An exposed β-strand beside a helix poses a mixed chemical problem: backbone groups need hydrogen-bond partners, greasy side chains need cover, and nearby charges need water or a countercharge. A nanobody of 125 residues faced such a site on a LuxR family transcriptional regulator from Bacillota. All structures and binding outcomes here came from computation, and none was measured.

The target sequence was: MVQKADRAKLVQQYKEIPIEAGVYQIRNTVNGKIFLNSTFNLKSINGRVITLKLGTDNNRELQKDWNELGEQAFVFEVLEVLKKSDNPFVVPKDELKKMLDSWFDKLQPYGERGYHTLK

The starting nanobody was: QVQLVESGGGLVQTGGSLRLSCAASGRTIGDYNVGWFRQAPGKEREFVSSISRIVDLPFYANSVKGRFTISRDNAKNTVYLQMNSLKAEDTAVYYCAANNGLVLTNRTVEDYDYWGQGTQVTVSS

Predicted complex (target, then binder):
Amino acid sequence: MVQKADRAKLVQQYKEIPIEAGVYQIRNTVNGKIFLNSTFNLKSINGRVITLKLGTDNNRELQKDWNELGEQAFVFEVLEVLKKSDNPFVVPKDELKKMLDSWFDKLQPYGERGYHTLK
Amino acid sequence: QVQLVESGGGLVQTGGSLRLSCAASGRTIGDYNVGWFRQAPGKEREFVSSISRIVDLPFYANSVKGRFTISRDNAKNTVYLQMNSLKAEDTAVYYCAANNGLVLTNRTVEDYDYWGQGTQVTVSS
Repeated sequence: MVQKADRAKLVQQYKEIPIEAGVYQIRNTVNGKIFLNSTFNLKSINGRVITLKLGTDNNRELQKDWNELGEQAFVFEVLEVLKKSDNPFVVPKDELKKMLDSWFDKLQPYGERGYHTLK
Repeated sequence: QVQLVESGGGLVQTGGSLRLSCAASGRTIGDYNVGWFRQAPGKEREFVSSISRIVDLPFYANSVKGRFTISRDNAKNTVYLQMNSLKAEDTAVYYCAANNGLVLTNRTVEDYDYWGQGTQVTVSS
């Protein structure tokens, strides 16, 4: 028997295809450092703020500055929203990766400019 | 384009609570970053709280953190500011403001394009 939970999970996954995917940044206004990321759901930024407030963010340098400077030192900005495509051959995951890579090329958020490590 | 009307102000004793409403018309409030500012006599308009478009990310001035809560009700096209544990220093005219930009952390008067006319909050001992 095909379990109702498996079918409902598949339907839920299809309904949850992100409409508001995009690229965002977190900027430290004290030192100018940038954290850059993409997401299939821009509402997930709220989850990122929660991990920073709890002290459990995966980016140790960002977490350190957050703890020392506080939330008010940081600006969150959506840099680009992934546009919906009518082309059935466009893969949203690939388009989002291209978008993020383009922003990494533009902003170079490494070393003194940001919270990312080259490589 | 968006019109904002504040309500819910009034006179309350220290330690009391009020809930302010920012009702939007002309546009859907969920498409906007919405902020609350306040201005006491002889002082500059200061940031109180904001809620971002897209993600509903709330931010608070340090002076109100833990006492005030911002929320959005899209069905009522309204943003609320719940103000608890009110102090004399919270006495001010409270303004609701909006912008439709992509910066989510809007903490200055210059960040906002649309403004309500304000509602008076008076906290007495």

Residues are numbered sequentially along each chain, not by an antibody scheme. At the start, the binder's CDR3 loop ran along the target strand from Phe74 to Val78, while CDR2 lay against the helix from Leu42 to Val49. Each design was made from the best one so far, the parent sequence, and compared with it.

## Design 1: T105S

The first change, T105S, removed a methyl group from CDR3. Binder Thr105 had rested against target Val75 and Phe76 and hydrogen-bonded to the Phe76 backbone. Against the parent sequence, T105S was predicted to lose on binding, and it was dropped. Serine kept the hydrogen bond but lost the packing, suggesting that the methyl was useful in this pose.

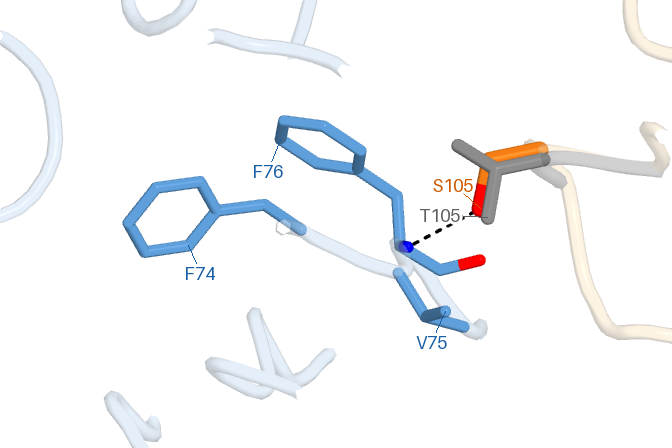
T105S near target Phe74, Val75 and Phe76, with the old binder laid onto the new pose, the old side chain gray, the new one orange and target residues blue. In every panel, a dashed line is a polar contact in that particular model; some don't hold up in repeat predictions, and the text doesn't count them.

## Design 2: P58I

P58I replaced a CDR2 proline that only grazed target Glu71. The variant was predicted to bind better and became the parent sequence. Binder Ile58 found no steady partner, but its neighbor Leu57 gained target Phe76, while binder Val55 lost target Ile45. The benefit may have been indirect, with the loop settling differently once free of the proline ring.

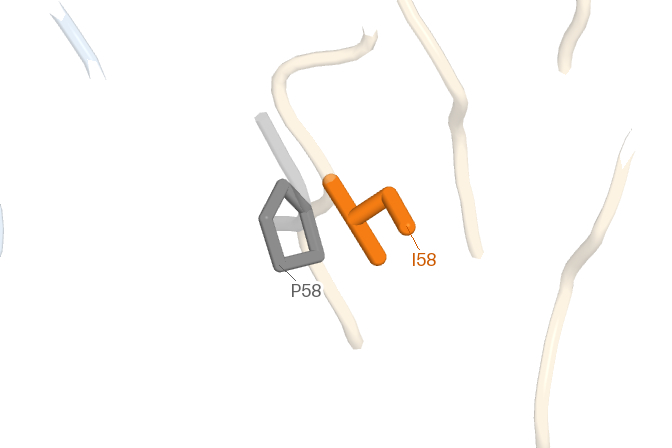
P58I in the binder, with no target residue near enough to be drawn.

## Design 3: R107P and T108E

Two CDR3 changes came together, R107P and T108E. Binder Arg107 had leaned on target Gln72 and hydrogen-bonded to the Phe74 backbone, while binder Thr108 had no stable contact. The predicted result was a poorer binder, and the pair was set aside. Proline only brushed target Gln72 and Val75, and the glutamate found no partner. Losing arginine's hydrogen bond without compensation may have contributed.

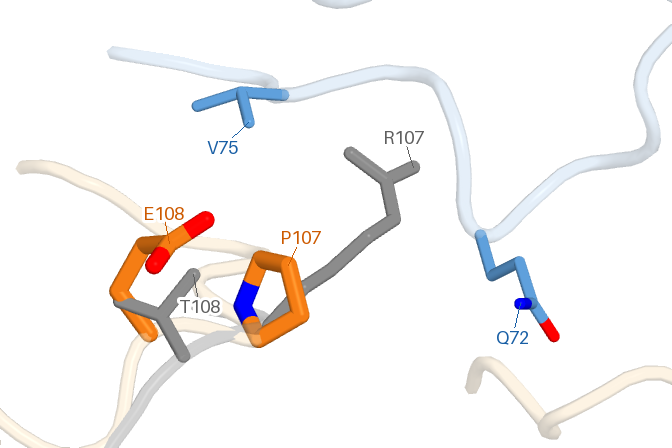
R107P and T108E near target Gln72 and Val75, with the old binder laid onto the new pose.

## Design 4: R107P

Next, R107P alone removed the arginine that touched target Gln72 and Phe74. This CDR3 change was predicted to weaken binding sharply, and the parent sequence stayed. No reliable pose emerged. Proline was evidently costly in this loop as it stood, though the contacts did not explain why the loss had been smaller alongside T108E.

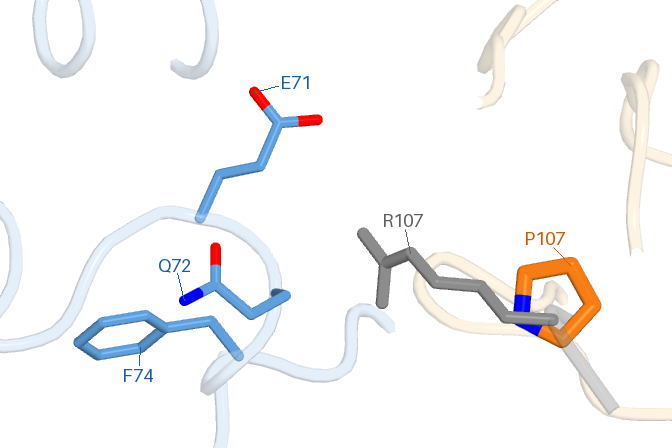
R107P laid onto the earlier design's pose, near target Glu71, Gln72 and Phe74.

## Design 5: I54H, V55L and F59N

CDR2 received I54H, V55L and F59N. The isoleucine had touched target Leu42, the valine target Leu42, Lys43 and Asn46, and the phenylalanine target Glu71. In predicted binding, the design roughly tied with the parent sequence, which was retained.

Binder His54 and Leu55 both reached target Ile19, and the leucine kept Leu42 and the backbone hydrogen bond to Asn46. Binder Asn59 had no lasting contact. Gains and losses may have cancelled.

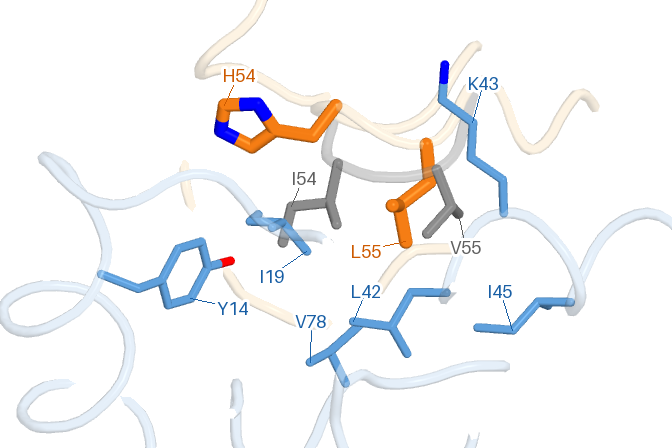
V55L and I54H near target Ile19, Leu42 and Lys43, with the old binder laid onto the new pose.

## Design 6: I54Y and L57S

I54Y enlarged the residue on target Leu42, and L57S replaced the leucine covering target Asn46, Val49 and Phe76. Next to the parent sequence, this variant was predicted to bind far worse and was discarded. It could not be placed with confidence. A small, polar serine would cover that greasy patch poorly, but the bulky tyrosine could also have been responsible.

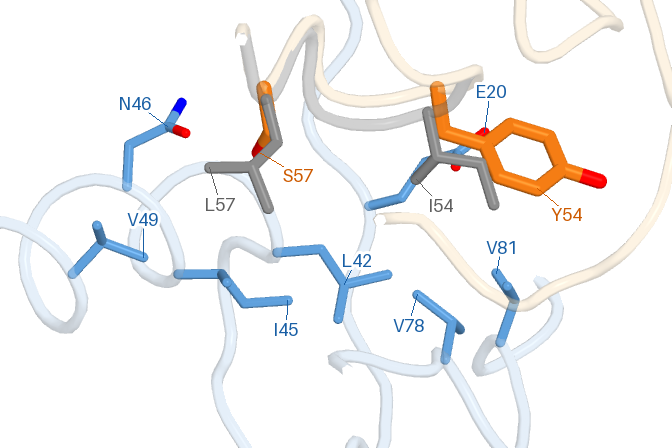
L57S and I54Y laid onto the earlier design's pose, near target Leu42, Ile45, Asn46 and Val49.

## Design 7: T105I

T105I returned to the threonine that lay against target Val75 and Phe76 and bonded to the latter's backbone. The prediction was a much poorer binder, so threonine stayed. There was no trustworthy pose to inspect. Isoleucine lacks the hydroxyl and adds branched bulk, probably an awkward combination so close to the target's backbone.

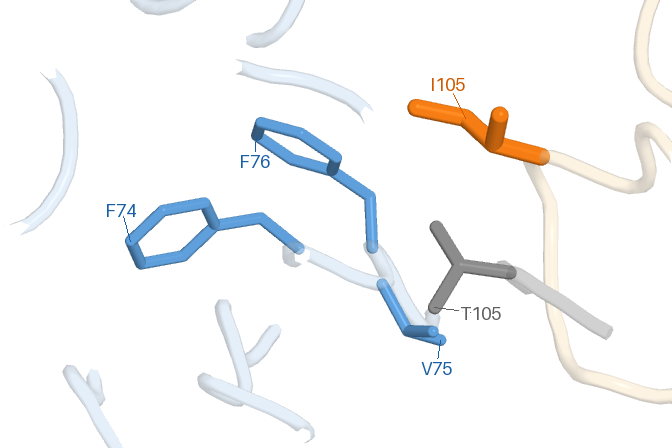
T105I beside target Phe74, Val75 and Phe76.

## Design 8: N106S and R107P

Here R107P came with N106S. Binder Asn106 had no steady contact, and Arg107 still held target Gln72 and Phe74. Together these CDR3 changes strengthened predicted binding, and both entered the parent sequence.

The pose shifted, setting binder Ser106 against target Val75 and binder Pro107 against target Gln72. The binder's Phe47 also reached Gln72, its Phe59 met target Val49, and its Ile58 made a backbone hydrogen bond to target Lys53, although its Thr105 lost packing. Since proline alone had fared so badly, N106S made the difference in this context, perhaps by letting the stiffened loop sit differently.

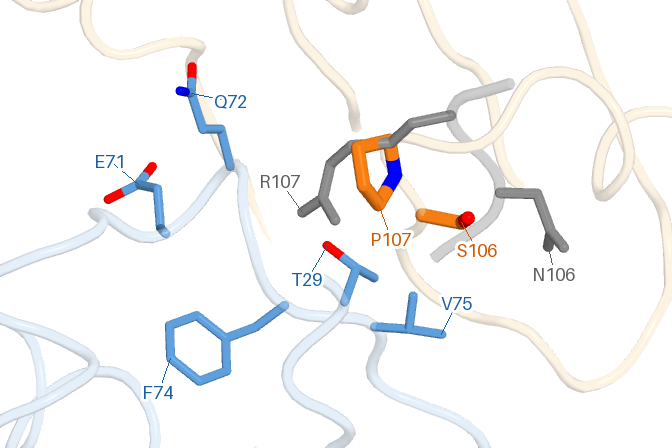
R107P and N106S near target Thr29, Gln72, Phe74 and Val75.

## Design 9: T28Y and L104M

T28Y altered a CDR1 residue with no stable contact. L104M replaced a leucine that paired with the backbone of target Phe76 and nestled against Phe76 and Val78. Against the parent sequence, the pair lost on predicted binding and was not kept.

Methionine preserved those contacts and added target Ile45, while the tyrosine found nothing. The contacts did not explain the loss, though methionine's greater flexibility may have carried a cost.

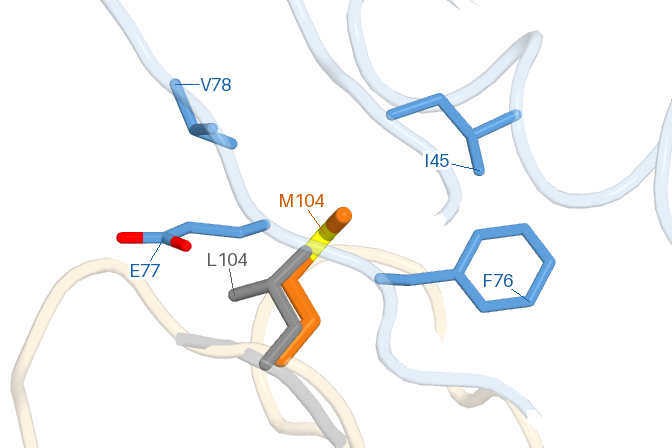
L104M among target Ile45, Phe76, Glu77 and Val78.

## Design 10: L57I and L102N

L57I and L102N changed two binder leucines. The first had covered target Ile45, Asn46, Val49 and Phe76, and the second had held target Val78 through packing and backbone pairing. The variant was expected to bind far worse than the parent sequence, so both leucines stayed.

In a shifted pose, binder Ile57 had no steady contact and Asn102 only skimmed target Val78. Either the altered branching or a polar amide beside valine could have loosened the fit.

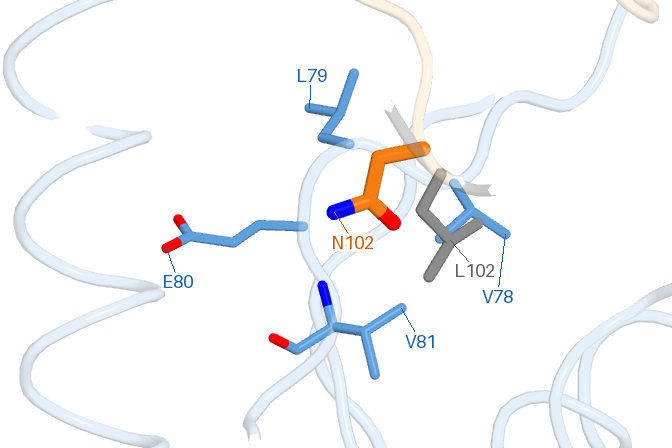
L102N near target Val78 and Val81, with the old binder laid onto the new pose.

## Design 11: I54K, G101W and P107R

This design combined I54K, G101W and the reversal P107R. The isoleucine had grazed target Lys43, the glycine had no regular partner, and the proline had rested on target Gln72. It was computed to be a far poorer binder and went no further.

The lysine reached target Ile19, the tryptophan made no lasting contact, and the arginine bonded to the backbones of target Glu71 and Phe74. The pose moved, and the contacts recently gained by binder Phe47, Ile58 and Phe59 disappeared, a plausible cost that could not be assigned to one change.

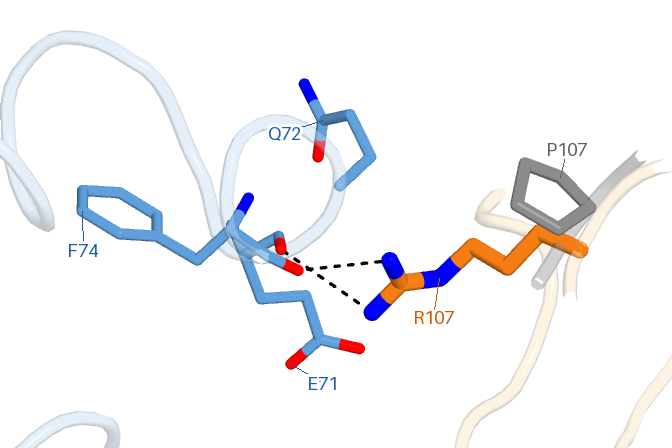
P107R near target Glu71, Gln72 and Phe74, with the old binder laid onto the new pose.

## Design 12: I54L and P107R

P107R was then paired with the milder I54L, again replacing the residues beside target Gln72 and Lys43. These loop changes weakened modelled binding, and the parent sequence stood.

Leucine made only glancing contacts. Arginine recovered the same backbone bonds, but the pose shifted and binder Phe47, Ile58 and Phe59 lost the same partners. The repetition suggested that proline, next to Ser106, supported a more favorable placement of the whole binder.

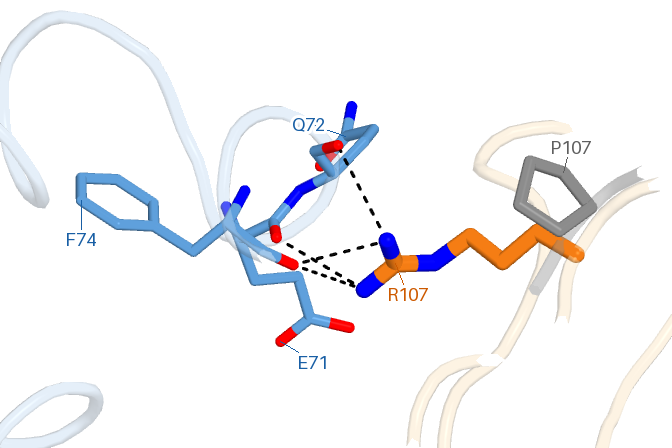
P107R beside target Glu71, Gln72 and Phe74, with the old binder overlaid on the new pose.

## Design 13: T105S and T108E

Two earlier changes met in T105S and T108E. Binder Thr105 now held the backbone of target Phe76 through both its own backbone and its hydroxyl, while binder Thr108 lacked a steady partner. Against the parent sequence, the pair was predicted to win on binding, and it was carried forward.

Serine kept the backbone pairing. Glutamate formed a salt bridge with target Arg27 and lay against Thr29, neither of which it had reached in design 3. The newer pose may have brought those charges together and made threonine's methyl dispensable, although neither change was tested alone here.

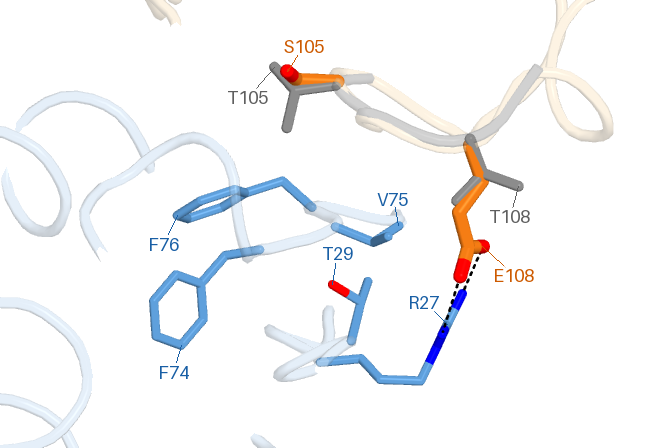
T105S and T108E near target Arg27, Thr29, Val75 and Phe76.

## Design 14: F59I, L102F and D111R

F59I, L102F and D111R spanned both contacting loops. The phenylalanine had touched target Val49, Lys53, Glu71 and Phe76, the leucine had held target Val78, and the aspartate had brushed target Arg27 and Val75. The variant was predicted to bind better and became the parent sequence.

Binder Phe102 kept its hold on target Val78 and extended to Val81. Binder Arg111 formed a salt bridge with target Glu77, despite approaching the like charge of Arg27. These gains may have outweighed a smaller CDR2 footprint, in which Ile59 kept only target Glu71 and Phe76, and binder Leu57 lost target Ile45 and Asn46.

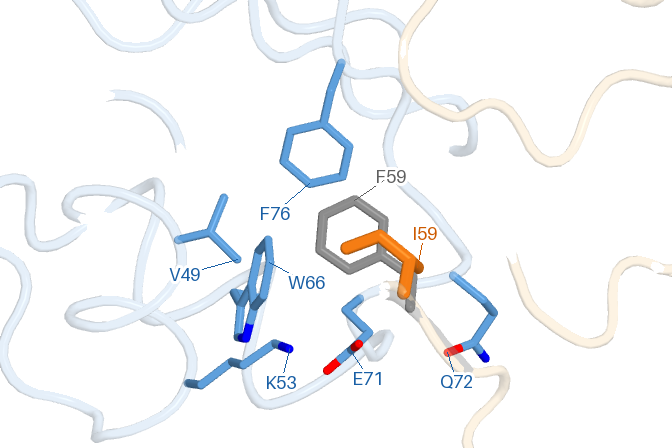
F59I among target Val49, Lys53, Glu71 and Phe76.

## Design 15: I54F and S106H

I54F and S106H introduced rings where isoleucine had skimmed target Lys43 and serine had sat against target Val75. The predicted result was a much poorer binder, and neither was adopted.

Phenylalanine still only grazed its neighbor, histidine had no stable contact, and binder Ile59 and Phe102 lost target Phe76 and Val81, respectively. Like asparagine before it, histidine may have been too large for serine's place, though I54F could have shared the blame.

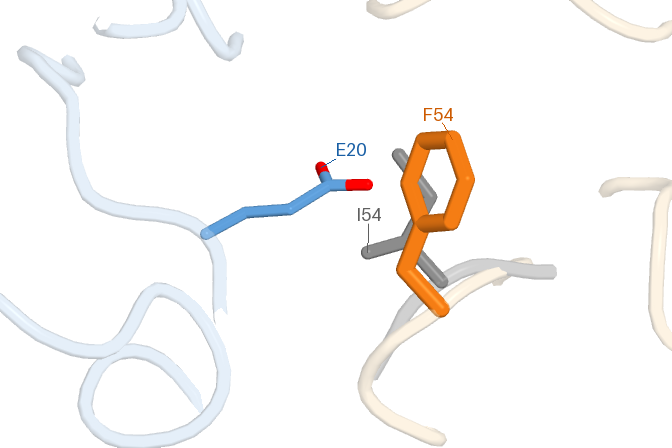
I54F near target Glu20.

## Design 16: L57V and S105Y

L57V shortened the leucine on target Val49 and Phe76, while S105Y enlarged the serine paired with that phenylalanine's backbone. Together they greatly weakened predicted binding, leaving the parent sequence in place.

Valine touched target Asn46 and Val49 but no longer Phe76. Tyrosine kept the backbone pairing and added contacts with target Gln72, Phe74 and Phe76, yet binder Ala61 and Pro107 lost Gln72, and binder Glu108 lost target Thr29. The ring may have gained its contacts by displacing its neighbors.

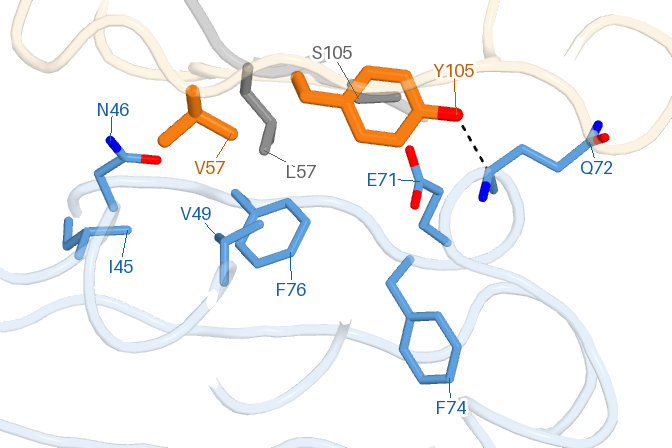
S105Y and L57V near target Asn46, Val49, Gln72, Phe74 and Phe76.

## Design 17: L57A and L104Q

L57A and L104Q replaced two leucines that shared target Phe76, one also touching Val49 and the other Val78. Against the parent sequence, the design lost heavily on predicted binding and was dropped. No dependable pose was found. Truncating one leucine and making the other polar probably left the hydrophobic center of the site poorly covered.

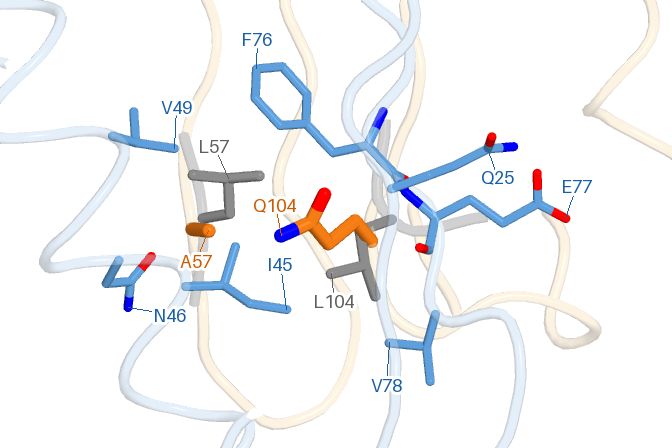
L104Q and L57A laid onto the earlier design's pose, near target Ile45, Val49, Phe76 and Val78.

## Design 18: I59T and E108G

I59T changed the isoleucine on target Glu71 and Phe76, and E108G removed the glutamate engaging target Arg27 and Thr29. Next to the parent sequence, the variant was predicted to bind far worse and was not kept.

Threonine retained only target Glu71, glycine made no steady contact, and binder Ser106 and Pro107 slipped off target Val75 and Thr29. The missing salt bridge, reduced hydrophobic cover and a looser loop could all have contributed.

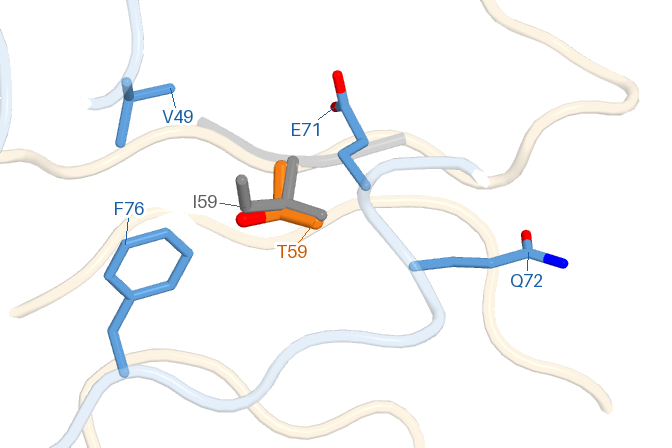
I59T near target Val49, Glu71, Gln72 and Phe76.

## What the predictions favored

The best overall was design 14, carrying P58I, F59I, L102F, T105S, N106S, R107P, T108E and D111R. It was predicted to bind far better than the starting nanobody, with a confidently modelled interface.

Its sequence was: QVQLVESGGGLVQTGGSLRLSCAASGRTIGDYNVGWFRQAPGKEREFVSSISRIVDLIIYANSVKGRFTISRDNAKNTVYLQMNSLKAEDTAVYYCAANNGFVLSSPEVERYDYWGQGTQVTVSS

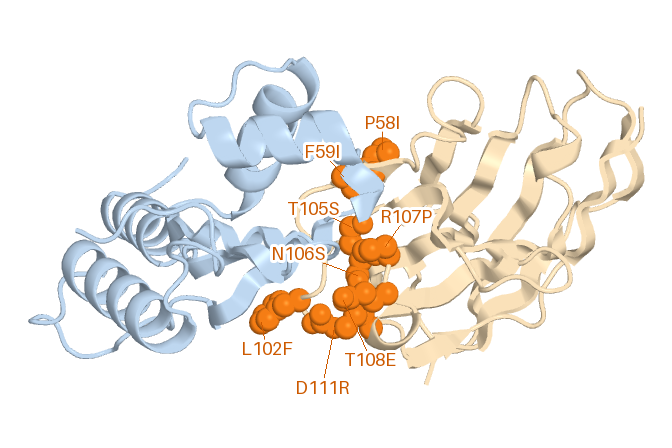
The final complex, with the target pale blue, the binder pale orange and side chains that differ from the start as orange spheres.

The predictions favored a CDR3 that paired with the target's strand, with binder positions 102, 104 and 105 bonding backbone to backbone with target Val78 and Phe76. Around that pairing they favored hydrophobic cover: binder Leu57, Ile59 and Leu104 on target Phe76, and binder Phe102 on target Val78 and Val81. At the rim, the best design matched charges, setting binder Glu108 against target Arg27, binder Arg111 against target Glu77, and framework Lys65 against target Glu71.

They also favored a small hydroxyl-bearing residue at binder position 105, and Ser106 together with Pro107, in a pose that brought the framework against target Gln72. The changes to avoid were proline at 107 without that serine, bulky residues at 105 or 106, and polar residues at 102 or 104. Every design that replaced binder Leu57 was also predicted to bind far worse. Most of these warnings came from combined changes, so they applied most firmly to the combinations and poses in which they were tried.